Target, a VOC domain-containing protein: MPVTGPDFVSLQVRDLDAAQAFYEQYLGLVRSQAGPPHAVVFETKPIAFALRDVVPGTDLASVAQPGIGAAIWLHGTGVQAIHDALVADGHTIVSAPVDGPFGRTFTFADPDGYHVTLHDRA

Starting nanobody, numbered sequentially along its chain: QVQLQESGGGLVQPGGSLTLSCAASGYIDSDSPDGWFRQAPGKENEGVAAIMISIGYTTYADSVKGRFTISRDNAKDTVYLRMNSLKPEDTAIYYCASQVENPRTGEFTLYWGQGTQVTVSS

Folding the sequences together gives this model.
Amino acid sequence: MPVTGPDFVSLQVRDLDAAQAFYEQYLGLVRSQAGPPHAVVFETKPIAFALRDVVPGTDLASVAQPGIGAAIWLHGTGVQAIHDALVADGHTIVSAPVDGPFGRTFTFADPDGYHVTLHDRA
Amino acid sequence: QVQLQESGGGLVQPGGSLTLSCAASGYIDSDSPDGWFRQAPGKENEGVAAIMISIGYTTYADSVKGRFTISRDNAKDTVYLRMNSLKPEDTAIYYCASQVENPRTGEFTLYWGQGTQVTVSS
Repeated sequence: MPVTGPDFVSLQVRDLDAAQAFYEQYLGLVRSQAGPPHAVVFETKPIAFALRDVVPGTDLASVAQPGIGAAIWLHGTGVQAIHDALVADGHTIVSAPVDGPFGRTFTFADPDGYHVTLHDRA
Repeated sequence: QVQLQESGGGLVQPGGSLTLSCAASGYIDSDSPDGWFRQAPGKENEGVAAIMISIGYTTYADSVKGRFTISRDNAKDTVYLRMNSLKPEDTAIYYCASQVENPRTGEFTLYWGQGTQVTVSS
């Protein structure tokens, strides 16, 4: 099979330092020590998840919901606690938590407006 | 609004097989996670298997991996649970569920079937 599947996901963000801090603080992601200066690569499984500076020619500032048409689902533990911390600090919850087929599931909007769904069933 | 109807439950001997069906009606959006849950006497409701309908991605509780298979027949809007190598501890009321996203608000609503009894005993 020549193509083995998705290998990494990279999000363009308006403020790399702010976005890095958000994902580290609320989702507990750990930055890889090796990486280019215009990106933050997190040590995630099964594939790498990364943030990067906006590419010249991309008008991210005019986009209310970047990544529309793609579903970003991240697996983790402590999903309710993450939700509660986001609410306490005034961040946007797109869908409140439910106990669905993929476990406790909710969707938030990150600082750039990406919709990210967390769930706790592996 | 979504209505779910389970069928296929019954009495089976240990080591036997059963296939449950969950027929959906009133379903408008096919991008919903679906799943099977079970409740044994005196126990909490337990997620058994889940499928992301749109892409066919599946996951299972550890207690049923290798024995149970969730699948979907898109032509019939029906989700199945094929249960092999049944054990007395699989005895429970089995419920199908659908986590439907409201496309206008992003809110999830969890719809449930009425349940079908599976009894595994000699």

All structures and binding effects here were computed rather than measured, and could be mistaken.

## Variant 1

Compared with the starting design, the variant with Met52→Leu, Tyr57→Thr and Gly106→Ser was predicted to bind worse. In the binder's CDR2, Met52 had rested against target Trp73 and Phe102, and Tyr57 against Phe102. Gly106, in CDR3, only grazed target Val94 and Ser95. The variant could not be placed reliably on the target. Shorter side chains may have left the aromatic patch poorly covered, but no substitution could be blamed individually.

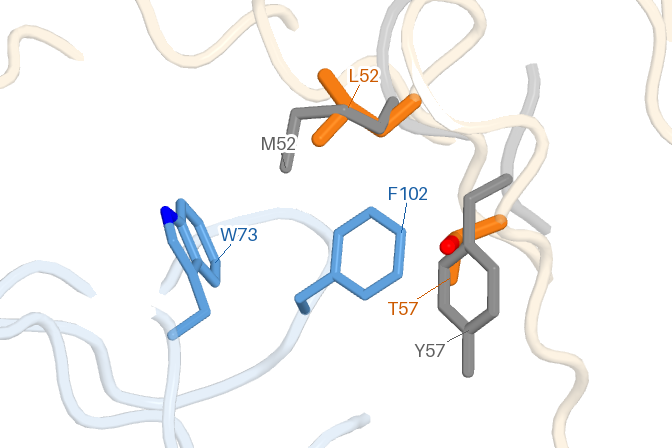
Met52→Leu and Tyr57→Thr near target Trp73 and Phe102, with old side chains in gray, new ones in orange and target residues in blue. In every panel, a dashed line is a polar contact in that particular model; the text counts only contacts that most of the models share.

## Variant 2

Together, Met52→Tyr, Thr59→Gly and Phe108→Leu weakened the predicted interaction, and no dependable complex emerged. Binder Thr59 had touched target Phe102 and hydrogen-bonded to the Ala122 backbone, which a glycine has no side chain to do. Binder Phe108 had lain against target Ser95 and Val98. With Met52 also replaced, several parts of the interface were disturbed at once.

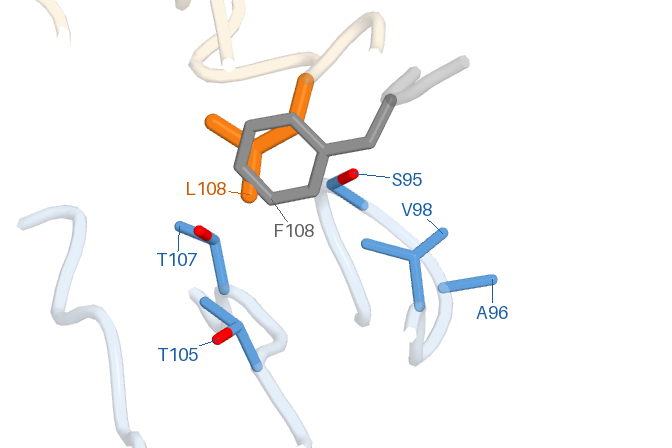
Phe108→Leu beside target Ser95, Ala96, Val98, Thr105 and Thr107.

## Variant 3

Introduced into the starting design, Pro33→Leu, Tyr57→Phe and Thr105→Leu impaired modelled binding. Pro33, in CDR1, had nestled among target Trp73, Pro101 and Phe102, where leucine may have been too bulky. Binder position 57 lost its hydroxyl, while binder Thr105 had only brushed target Val94. The variant's placement was too uncertain to test these ideas.

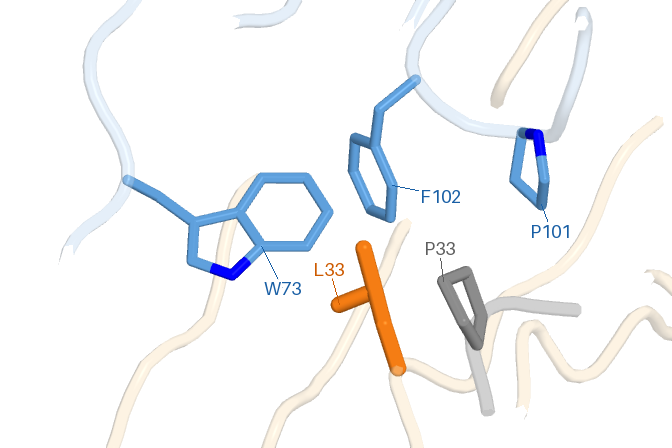
Pro33→Leu beside target Trp73, Pro101 and Phe102.

## Variant 4

Ser32→Leu was evaluated alone, and the prediction was unfavorable. This CDR1 serine had made no consistent contact with the target, yet with leucine there the complex could no longer be modelled with confidence. Lost contacts did not explain the result, and the starting design was kept.

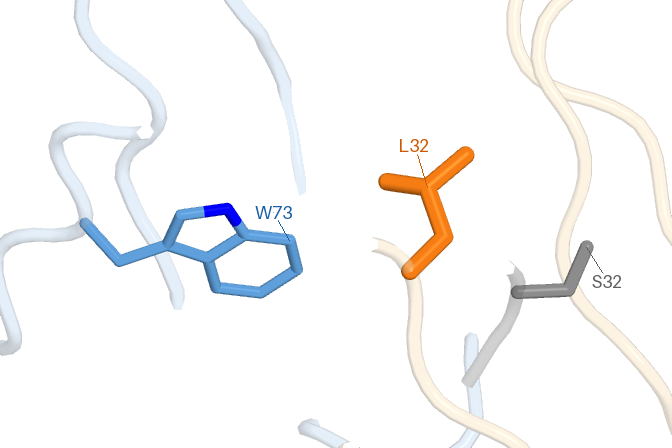
Ser32→Leu with target Trp73.

## Variant 5

Ile53→Val was probably a wash for predicted binding. Neither side chain at this CDR2 position engaged the target steadily, so removing a methyl group plausibly mattered little. The substitution was not carried forward.

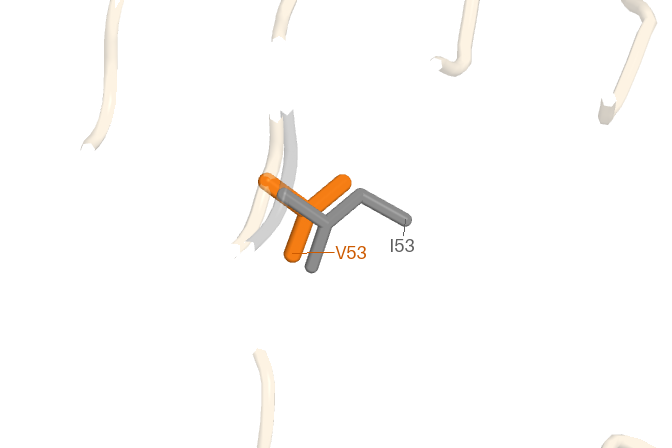
Ile53→Val, with no target residue close enough to be drawn.

## Variant 6

In the Met52→Asn variant, computed recognition of the target was poorer than in the starting design, and no convincing binding arrangement was found. Methionine's long, flexible, nonpolar side chain had fitted against target Trp73 and Phe102. Asparagine is shorter and polar, and probably could not cover those rings. As a lone substitution, this gave direct evidence that position 52 mattered.

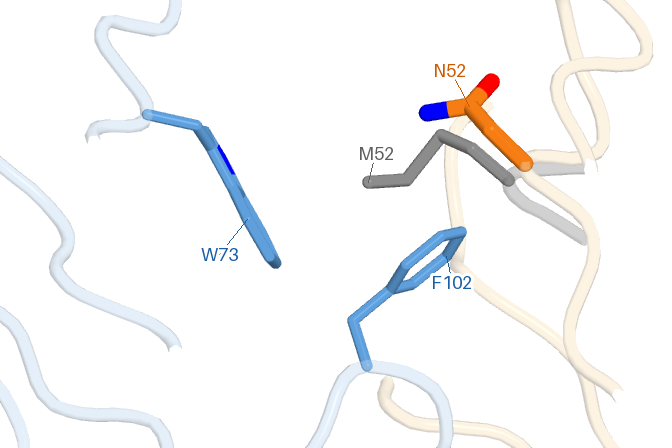
Met52→Asn beside target Trp73 and Phe102.

## Variant 7

Against the starting design, the combination of Tyr57→Phe, Ala97→Tyr and Gly106→Thr was expected to bind worse. Binder Tyr57 had contacted target Phe102, while Ala97 had skimmed target Pro101 and Gly106 had skimmed Val94 and Ser95. A tyrosine at the base of CDR3 may have needed more room than alanine left, but without a trustworthy complex the cause stayed open.

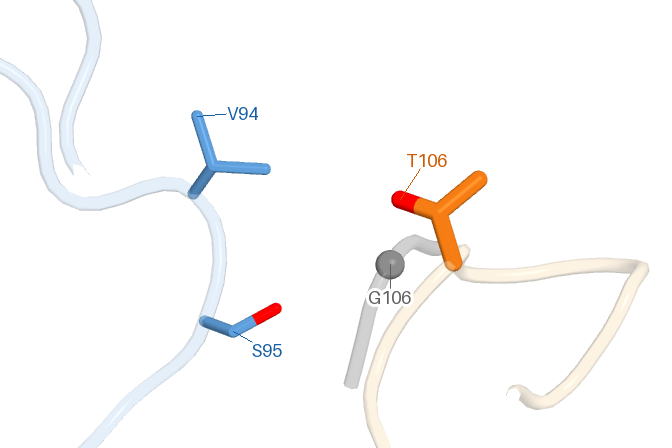
Gly106→Thr near target Val94 and Ser95, with the variant laid onto the earlier design's pose.

## Variant 8

Asp34→Val, Gln99→Phe and Glu107→Tyr jointly weakened the modelled interaction and left its geometry unresolved. Binder Gln99, in CDR3, had packed against target Val98 and Pro101, and a rigid ring may have fitted there less easily. The other positions had been marginal, with Asp34 near target Pro101 and Glu107 near Val94 and Ser95.

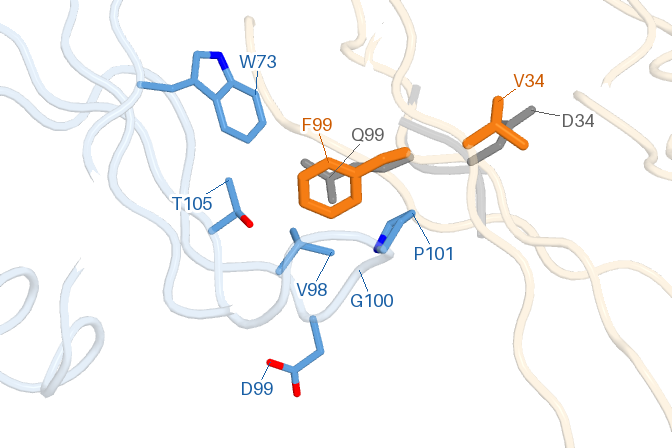
Gln99→Phe and Asp34→Val near target Trp73, Val98, Asp99, Gly100, Pro101 and Thr105.

## Variant 9

Added to the starting design, Ile55→Val, Gly106→Leu and Glu107→Gln boosted predicted binding. Binder position 55 stayed off the interface, but the glancing CDR3 contacts became definite. Leu106 packed against target Val94 and hydrogen-bonded through its backbone to Ser95, while Gln107 hydrogen-bonded to the backbone of target Val94 and Ala96. Binder Phe108 also gained contact with target Thr105 and Phe106.

Leucine supplies nonpolar surface that glycine lacks, and glutamine's amide can donate hydrogen bonds where glutamate's carboxylate cannot. Either or both could have helped. All three substitutions were carried forward.

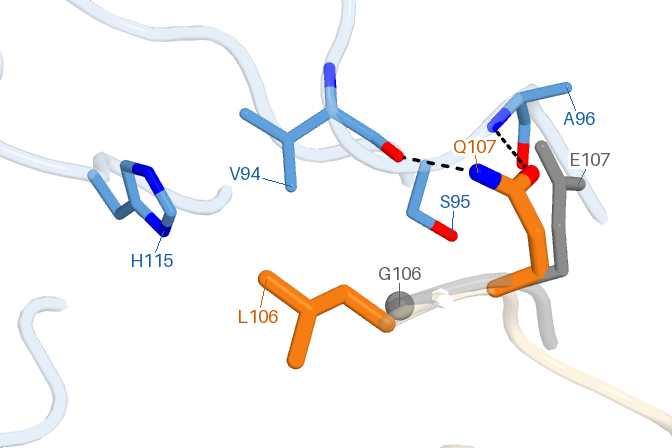
Glu107→Gln and Gly106→Leu beside target Val94, Ser95, Ala96 and His115.

## Variant 10

Leu110→Val was tested on the best design so far, and the computed verdict was favorable. The leucine in CDR3 had touched target Gly100, whereas valine met Val98. A compact, branched side chain apparently suited this nonpolar spot on the target strand, and it was retained.

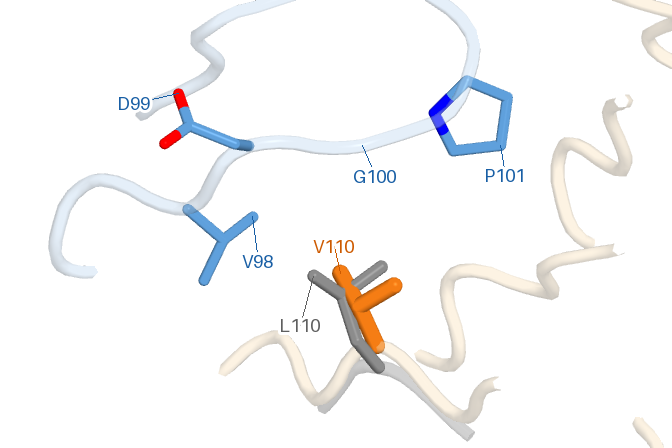
Leu110→Val beside target Val98, Asp99, Gly100 and Pro101.

## Variant 11

Ile51→Val, Tyr57→Phe and Ala97→Pro brought a probable large impairment of binding, with no reliable model of the complex. Binder Ile51 and Ala97 had made only light contact with target Phe102 and Pro101, respectively. Proline removes a backbone hydrogen-bond donor and may have distorted the strand leading into CDR3. Tyr57→Phe, against target Phe102, again appeared in a losing variant but had not been tested alone.

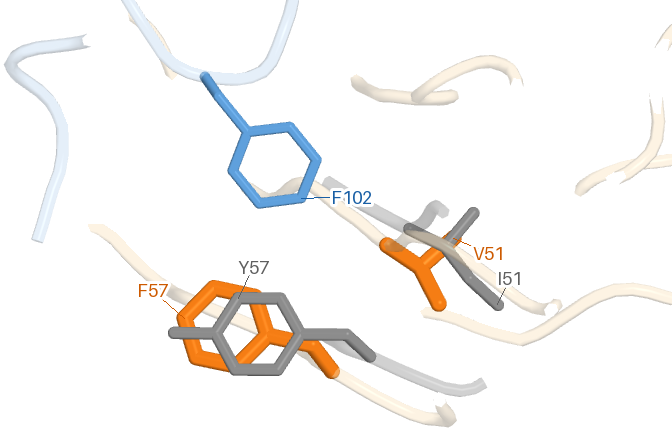
Tyr57→Phe and Ile51→Val near target Phe102.

## Variant 12

With Pro33→Leu, Ala50→Phe and Phe108→Leu, predicted recognition was far poorer than in the best design so far, and the binder found no well-defined position. Its Pro33 and Ala50 had both sat against target Pro101 and Phe102, so enlarging them may have crowded that loop. Binder Phe108 had spanned target Ser95, Val98, Thr105 and Phe106, a broad surface that leucine would probably cover less fully.

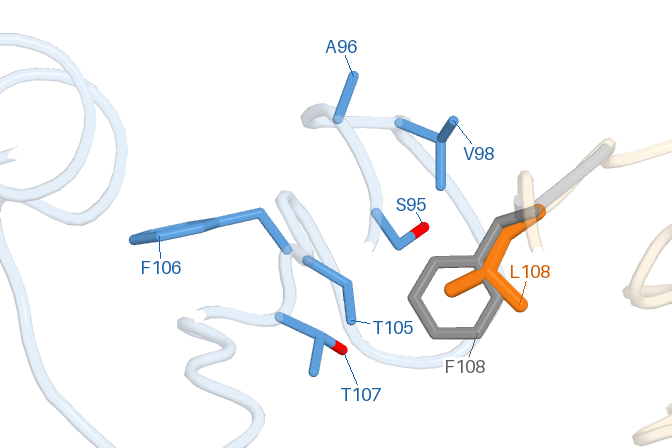
Phe108→Leu beside target Ser95, Ala96, Val98, Thr105, Phe106 and Thr107.

## Variant 13

Relative to the best design so far, the variant with Pro33→Ala, Glu101→Gln and Pro103→Lys was predicted to bind better. Binder Ala33 kept proline's contacts with target Pro101 and Phe102 but gave up Trp73. In CDR3, Gln101 came just within reach of target Ser95, and position 103 remained away from the target.

Binder Thr59 lost its packing and hydrogen bond with target Ala122, and Phe108 lost a backbone hydrogen bond to target Ser95. The contacts therefore did not explain the gain, which may have reflected altered loop shape or charge. All three substitutions were kept.

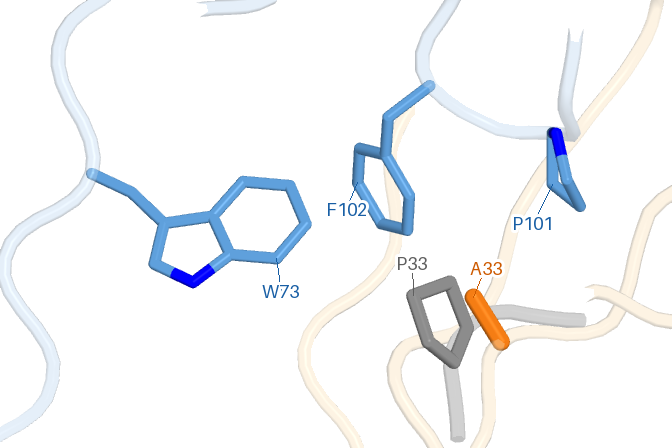
Pro33→Ala beside target Trp73, Pro101 and Phe102.

## Variant 14

Ser32→Leu, now made in the best design so far, strengthened the computed interaction and was adopted. Serine had made no steady contact, whereas leucine lay against the ring of target Trp73. The same substitution had been unfavorable in variant 4, so its effect depended on the rest of the binder. Perhaps Pro33→Ala had freed space or loosened CDR1, although other positions had changed too.

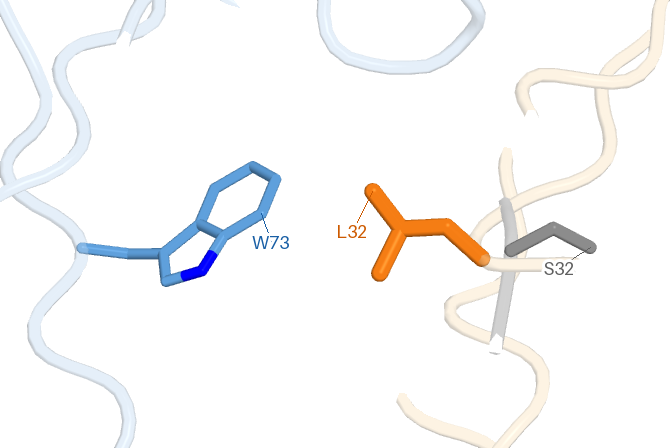
Ser32→Leu with target Trp73.

## Variant 15

Placed in the best design so far, Leu106→Val, Phe108→Val and Val110→Thr severely impaired predicted binding. Binder Val106 only grazed target Val94 and Ser95, losing leucine's packing and backbone hydrogen bond. Val108 kept target Val98 but no longer reached Ser95 or Thr105. Thr110 left Val98 for target Asp99 and Gly100, hydrogen-bonding to the Asp99 backbone. That bond apparently could not offset the combined loss of CDR3 contacts.

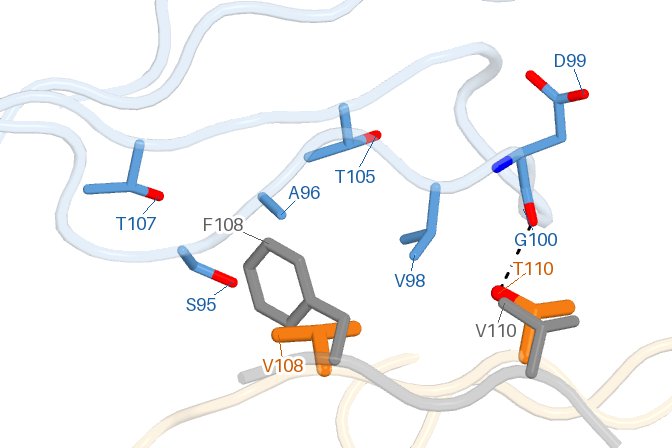
Phe108→Val and Val110→Thr near target Ser95, Ala96, Val98, Asp99, Gly100, Thr105 and Thr107.

## Variant 16

Asp31→Ala, Ile53→Val and Thr59→Ile were assessed together, and the prediction was favorable. Binder positions 31 and 53 had no consistent target contact before or after. Thr59 had by then been touching only target Phe102, while the larger, nonpolar isoleucine also reached Arg121 and Ala122. Binder Gln101 gained a hydrogen bond to target Ser95. Ile59 offered the most direct explanation, although it was not isolated, and all three substitutions were kept.

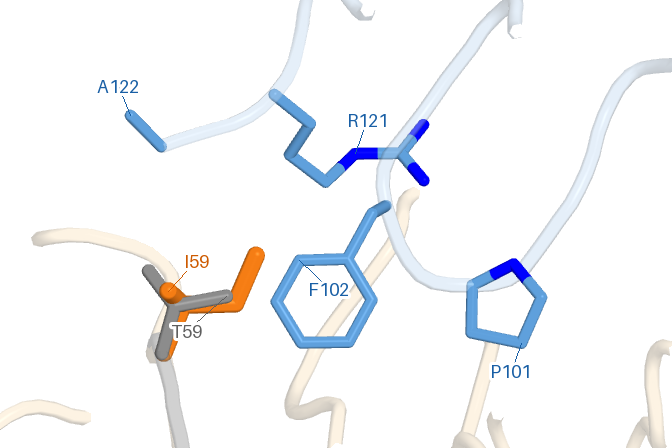
Thr59→Ile beside target Pro101, Phe102, Arg121 and Ala122.

## The final design

Variant 16 was the best overall, with a confidently modelled interface and far better predicted binding than the starting design.

Final sequence: QVQLQESGGGLVQPGGSLTLSCAASGYIDSALADGWFRQAPGKENEGVAAIMVSVGYTIYADSVKGRFTISRDNAKDTVYLRMNSLKPEDTAIYYCASQVQNKRTLQFTVYWGQGTQVTVSS

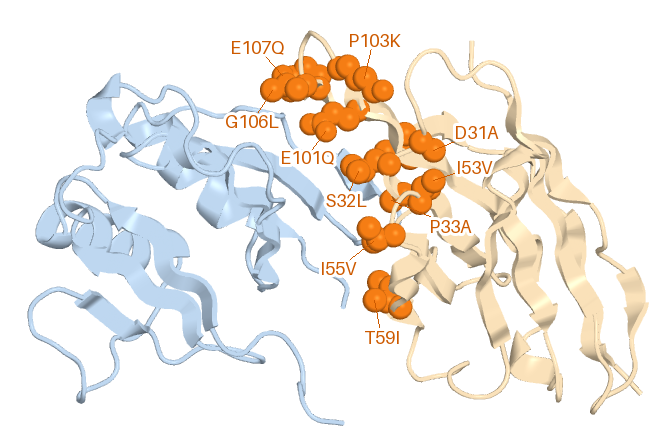
The whole final complex, with the target in pale blue, the binder in pale orange and side chains that differ from the start as orange spheres.

## What the target wants

The predictions favored a close, largely nonpolar fit around target Pro101, Phe102 and Trp73. Small side chains at binder positions 33 and 50 met the Pro101–Phe102 loop, with Phe37 and Gln99 against Pro101. Met52 bridged Trp73 and Phe102, Tyr57 lay against Phe102, and Ile59 extended the contact to Arg121 and Ala122. Leucine at binder position 32 helped only in a later background, and its contact with Trp73 was not clearly retained in the final model.

Along target Val94 to Val98, the predictions favored nonpolar packing combined with hydrogen bonds from CDR3. Binder Leu106 covered Val94, the broad ring of Phe108 reached Ser95, Val98 and Thr105, and compact Val110 met Val98. The neutral amides of binder Gln101 and Gln107 suited target Ser95 and the neighboring backbone.

The clearest thing to avoid was a short polar residue at binder position 52. The predictions also disfavored variants that added bulk at 33, 50, 97 or 99, put proline at 97, replaced Tyr57, or traded Leu106 or Phe108 for smaller side chains. Those warnings came from combined substitutions, so each was less certain on its own.